# Designing a minibinder for a DUF2529 domain-containing protein

Target sequence: MIPIFTTQLMGRVKAVREKEEEFEDAARLLAQALVGEGTIYVYGCRELRGVTAEAEYGTDRDERIKPLTQDNLSELTPADRVLLFAPFTNDGEACRMATKLHIQGVPFASVSNFHDEQDASFSLADLHIDFESDIGLVPDEEGNRSGYPTSIIGLYTYFCIMLTVKEIMSEY

Starting minibinder: RRPSPSRRARRERRRLFFDLAIFALLAADPNGEWEPDDDLSEDEAEAALATFAEDLQKFPPEEREEGLAVYRQLVRLLRR

Predicted structure:
């Protein structure tokens, strides 16, 4: 099972890697906070909570990149930017957060598997990056699937975007 | 992958209806006590609907049903 999972996961990582233009678009949106007086906030729903922990505790963490919490949500201004992760665009927590950010006038990028263009986490976002990674990578003999890569692909995408932000900021 | 022109137009219309719905909610709160991270009460939602429905009369009939669907979506997202 591990060799199949590893090979399939490498294939998904390579496919997501090809989204360079989308990473740059997201990174440019987020970098607007850093050029100004704002902060980049990161919010991960469900199995994407690891992205939030990476922003708060990771070796690559930055004082201008913080986890979004219930305690600081009301303090965000239009100078801030949010990177919102969820398993799918129809995730209830993601749609509620997207709604609150939109009402507060805070621009955000949404990163998840696409479900429907009417989902609030898609329609209210300034841009959306589709993981295209919504299938388990390991089939069994009965056709059931396991090894859903969402949290791994989410973390990979987080680093792709944040490394691009870092590159953009190095030009200033 | 960039959205098609028709998908972009539908997205822009949905955002317009969403903004009109938010305006109706803010206008229905005479004391300005409701904030986006507060739960939306049923009474607040009903009061704002009258304002929103009035604004919808300015749109073609086929777009009014879309506007109402957006309003109901917003209320569901804010009531909790």

All structures here, and all judgments of whether binding rises, falls or holds steady, are computed rather than measured.

## Step 1: F18A

What is your verdict on F18A: a help, a hindrance, or neither?

Prediction: A major hindrance.

The binder's Phe18, in helix 1, rests against target Leu124. With alanine, no reliable bound arrangement emerges, perhaps because a methyl group covers so little hydrophobic surface. The starting design remains the template, the best design so far.

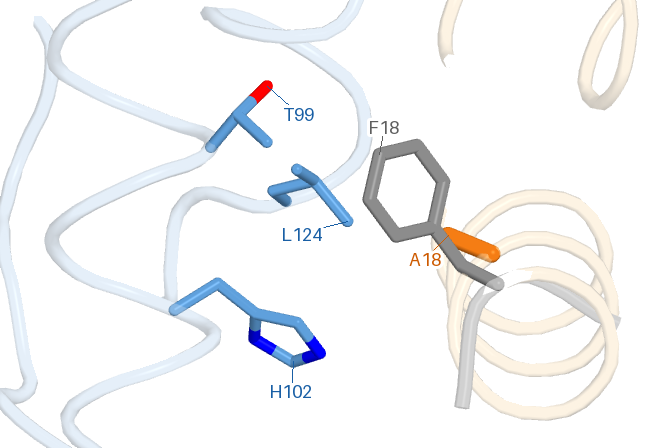
F18A near target Thr99, His102 and Leu124, with the old side chain gray, the new one orange and target residues blue. Throughout, dashed lines are the polar contacts of just the one model drawn; the text counts only contacts that most of the models share.

## Step 2: R14Y and E44Q

Rate R14Y with E44Q: helps, hurts, or neutral?

Prediction: Helps.

In binder helix 1, Arg14 lies against target Gln118, while tyrosine reaches both Glu117 and Gln118. Its flat ring may offer these side chains a broader surface. Position 44, in helix 2, makes no lasting target contact either way, but the pairing prevents crediting tyrosine alone. Both mutations enter the template.

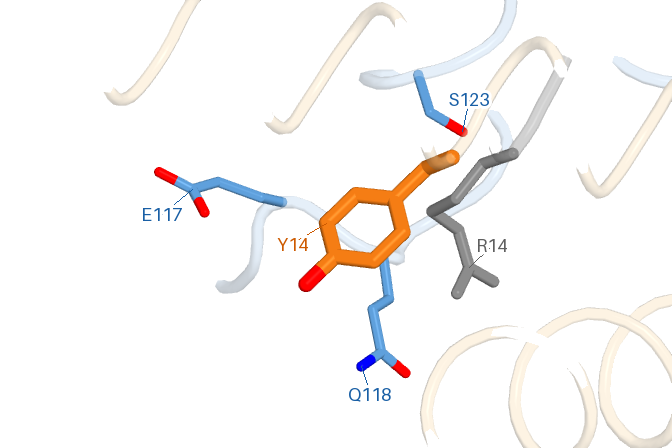
R14Y beside target Glu117, Gln118 and Ser123.

## Step 3: D19S

Does D19S leave binding unchanged?

Prediction: Yes, essentially unchanged.

The binder's Asp19, in helix 1, hydrogen-bonds to target His102, and serine does too. Binder Arg15 also gains contact with target Ser123. A hydroxyl appears to be an adequate partner for the histidine in this design. The template keeps Asp19.

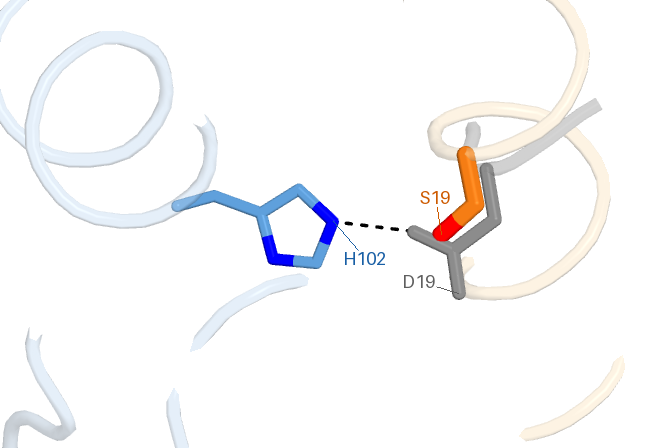
D19S beside target His102.

## Step 4: P3L

Is P3L a help, a hindrance, or neither for binding?

Prediction: A help.

Neither residue at this position in the binder's opening loop touches the target consistently. Binder Arg15 gains contact with target Ser123, while Arg7 and Arg10 stop nestling against target Phe122 and Glu117, respectively. These shifts do not explain the gain, though removing proline may free the backbone. Leu3 joins the template.

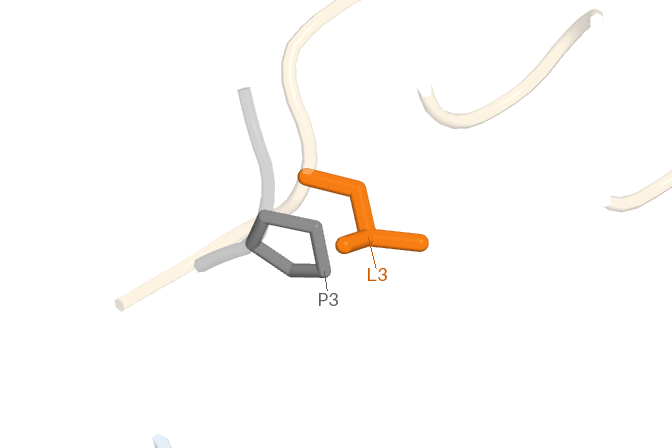
P3L, with no target residue near enough to show.

## Step 5: R2Y

How would you rate R2Y: helpful, harmful, or neutral?

Prediction: Harmful.

Arg2, in the binder's opening loop, forms salt bridges with target Glu21 and Asp25. Uncharged tyrosine finds no stable partner, suggesting that this acidic patch calls for a positive charge. Binder Tyr14 also trades target Glu117 for Ser123. Arg2 stays.

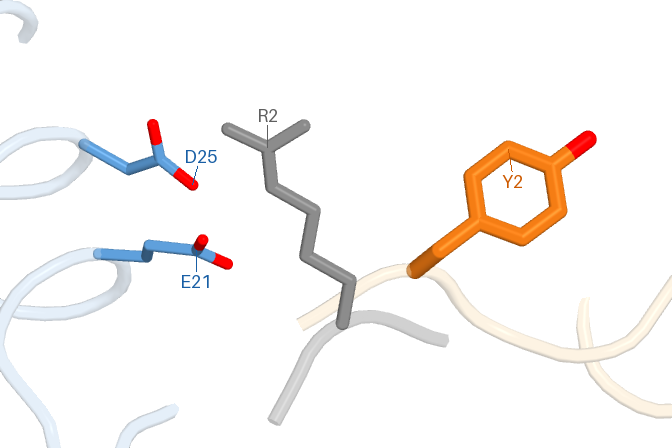
R2Y near target Glu21 and Asp25.

## Step 6: R7E

Is binding the same after R7E?

Prediction: No, binding goes up.

Arg7, in binder helix 1, forms a salt bridge with target Glu117, which glutamate only grazes. Binder Arg11 also loses a hydrogen bond to the backbone of target Phe122. The contacts do not explain the improvement, although glutamate might ease repulsion within this arginine-rich helix. The template adopts Glu7.

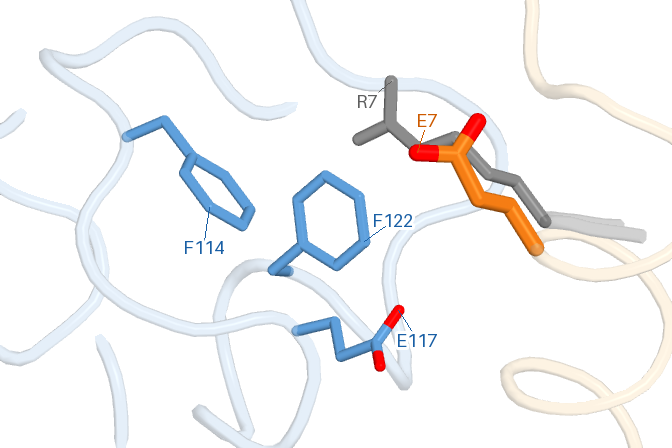
R7E near target Phe114, Glu117 and Phe122.

## Step 7: Q73A

Your verdict on Q73A: a help, a hindrance, or neither?

Prediction: A hindrance.

From binder helix 3, Gln73 hydrogen-bonds to the backbone of target Gln118 and Ala120 and leans against Asp119. Alanine loses all of this. A long, neutral amide seems well suited to the exposed backbone of this target loop. Gln73 stays.

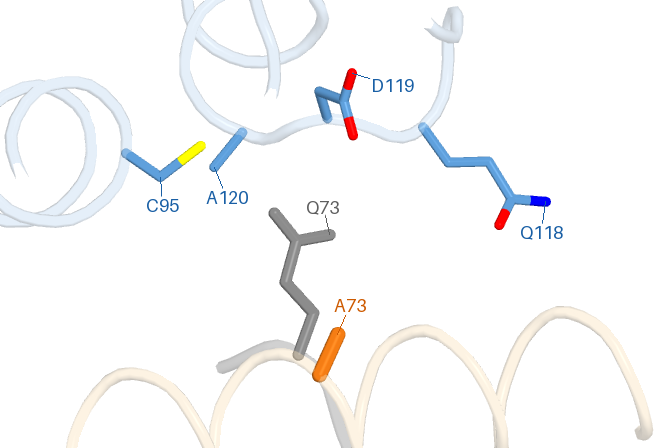
Q73A near target Cys95, Gln118, Asp119 and Ala120.

## Step 8: E66L and Q73D

Rate E66L with Q73D: helps, hurts, or neutral?

Prediction: Hurts badly.

Both lie in binder helix 3. Leu66 settles against target Gln118, which Glu66 only brushed, but Asp73 loses glutamine's backbone hydrogen bonds and scarcely reaches Gln118. Aspartate is shorter, lacks an amide donor and may be repelled by target Asp119. That fits step 7, though leucine could share the blame. Neither is kept.

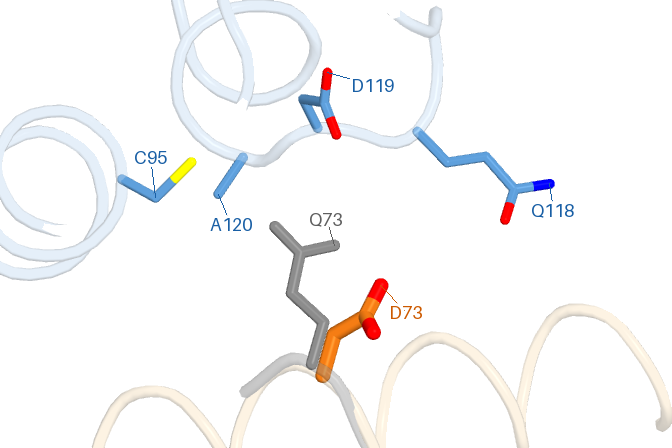
Q73D near target Cys95, Gln118, Asp119 and Ala120.

## Step 9: W34F

Does W34F leave binding as it was?

Prediction: No, binding goes down sharply.

Neither ring at this binder loop position makes lasting target contact. Elsewhere, binder Arg2 loses target Asp25, Tyr14 loses Glu117, and Arg15 loses its bond to the Ala125 backbone, while residues near the binder's N-terminus gain contacts. Tryptophan may support the binder's fold, so the effect is probably indirect. Trp34 stays.

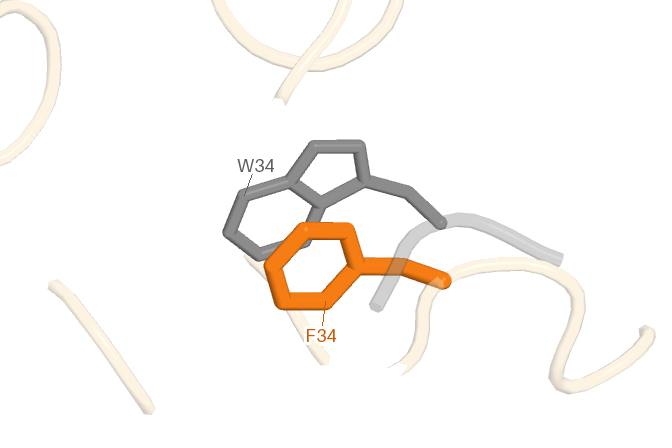
W34F, with no target residue within drawing range.

## Step 10: R10G and D19S

Are R10G and D19S together a help, a hindrance, or neither?

Prediction: A major hindrance.

In binder helix 1, Arg10's salt bridge with target Glu117 gives way to glycine's faint contact with Gln118. Ser19 fails here to hold target His102. Glycine may also loosen the helix, but the two mutations' effects cannot be separated. The template is unchanged.

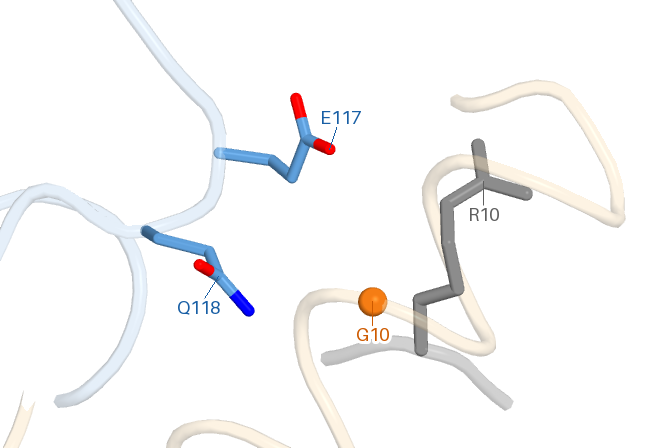
R10G near target Glu117 and Gln118.

## Step 11: R10G and E62A

How do you rate R10G with E62A: helpful, harmful, or neutral?

Prediction: Very harmful.

Binder Gly10 again gives up the salt bridge with target Glu117, and Tyr14 loses that residue too. Position 62, in helix 3, has no consistent target partner before or after. Two large drops sharing R10G suggest that Arg10 matters, though the mutation is never tested alone. Neither mutation is kept.

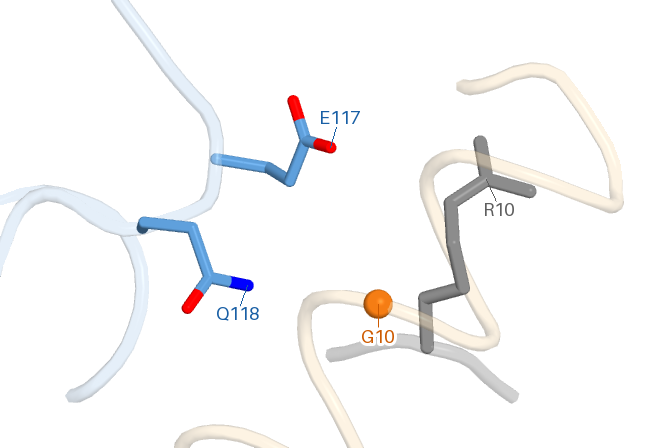
R10G, from the pairing with E62A, near target Glu117 and Gln118.

## Step 12: F18A

On the current template, does F18A leave binding unchanged?

Prediction: Yes, roughly unchanged.

Binder Phe18 now rests against target Ala120 and Leu124, whereas alanine merely skims Leu124. Binder Arg1, Leu3 and Glu7 pick up target Phe114, Phe122 and Glu117, respectively, while other contacts fade. These gains might compensate, but they do not clearly explain the contrast with step 1. The template keeps Phe18.

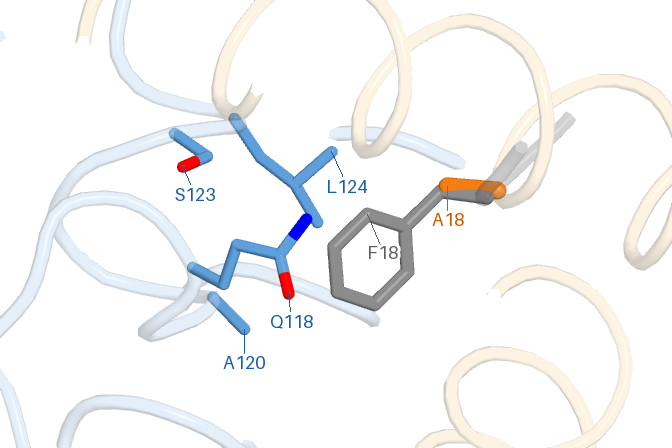
F18A near target Gln118, Ala120, Ser123 and Leu124.

## Step 13: D19S and D39E

What is your verdict on D19S with D39E: a help, a hindrance, or neither?

Prediction: A hindrance.

Binder Ser19 preserves the hydrogen bond to target His102, and loop position 39 has no regular target contact with either acid. The contacts offer no explanation for the decline, and this pairing cannot assign it to one mutation. Neither is carried forward.

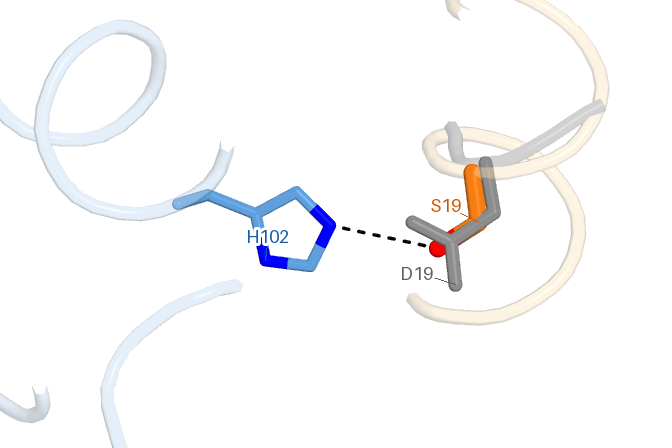
D19S, from the pairing with D39E, beside target His102.

## Step 14: D19S

Rate D19S alone on the current template: helps, hurts, or neutral?

Prediction: Hurts.

The binder's bond to target His102 again survives, so D19S could account for step 13 without any lost contact. Charged aspartate may be the stronger partner for histidine, but the neutral result in step 3 suggests that any advantage depends on the surrounding sequence. Asp19 stays.

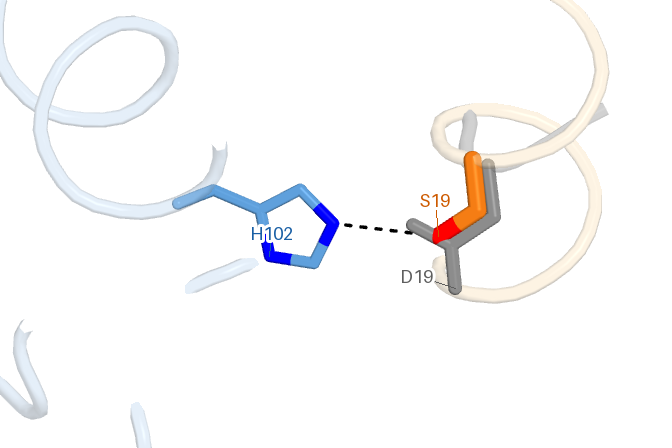
D19S alone beside target His102.

## Step 15: E7D

Is binding unchanged by E7D?

Prediction: No, binding goes down.

Binder Glu7 hardly meets target Glu117, but aspartate puts its negative charge close to it. Binder Arg80 also approaches the similarly charged target Arg96, and Arg1 loses its backbone hydrogen bond to target Glu22. Repulsion is a plausible cause, and aspartate is also less suited to helices. Glu7 stays.

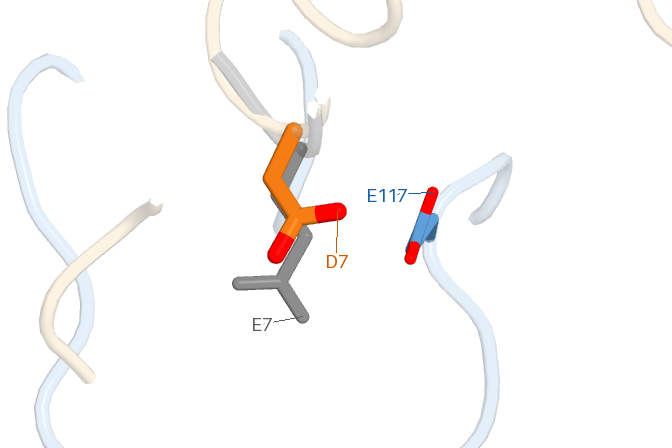
E7D beside target Glu117.

## Step 16: F18A and D19S

Would you call F18A with D19S a help, a hindrance, or neither?

Prediction: A major hindrance.

Binder Ala18 only brushes target His102 and Leu124, losing the ring's snug fit against Ala120 and Leu124. Ser19 still bonds to His102, but binder Arg15 loses its bond to the backbone of target Ser123. The pair fares worse than either mutation alone on this template, suggesting that these neighbors back each other up. Neither is kept.

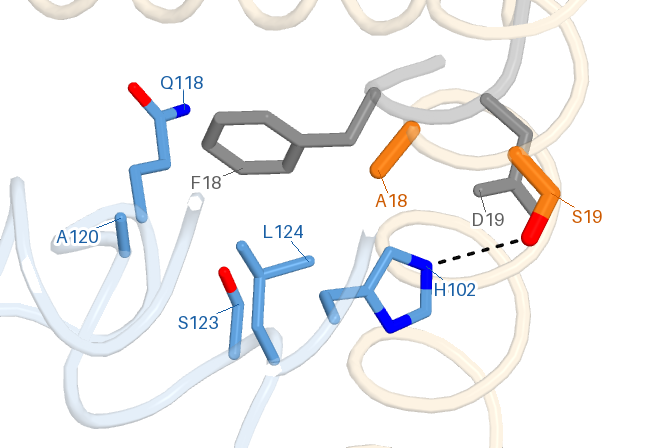
F18A and D19S near target His102, Gln118, Ala120, Ser123 and Leu124.

## The final design

The best design overall comes from step 6 and carries P3L, R7E, R14Y and E44Q. It is predicted to bind far better than the starting design, with a confidently modelled interface.

Final sequence: RRLSPSERARRERYRLFFDLAIFALLAADPNGEWEPDDDLSEDQAEAALATFAEDLQKFPPEEREEGLAVYRQLVRLLRR

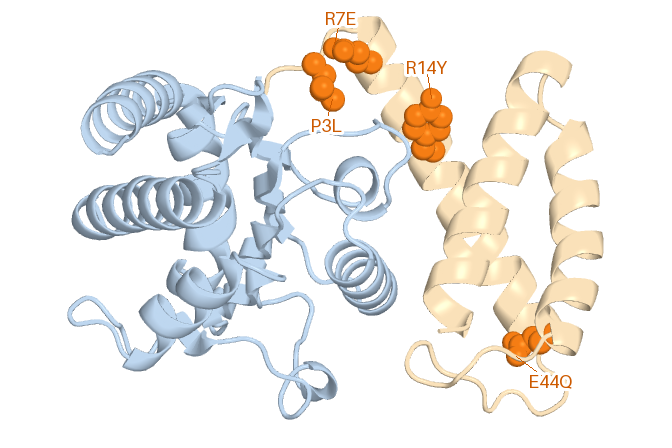
The final complex, with the target pale blue, the binder pale orange and side chains that differ from the start as orange spheres.

## What this target wants

The predictions favor positive charge at binder positions 2 and 10, facing target Glu21 and Asp25, and Glu117, respectively. They favor a long amide at 73 for the backbone of target Gln118 and Ala120. Beside target Leu124 and His102, the safest pairing is an aromatic Phe18 with an acidic Asp19. Tyr14, introduced with Gln44, lies against target Glu117 and Gln118.

Other modelled contacts go untested. Binder Arg11 and Arg15 bond to the target backbone from Ser123 to Asp126, Arg1 bonds to target Glu22 and His128, and Asp37 pairs with target Lys100. Nonpolar Ile22 and Pro36 cover target Ile103, while Leu77 meets target Cys95 and Arg96.

The predictions also favor Leu3, Glu7 and Trp34, despite their having little or no target contact. They argue against aspartate at 7, tyrosine at 2, shortening Gln73, shrinking Trp34, trimming 18 and 19 together, and probably glycine at 10. A mutation tolerated on one template may prove costly on another.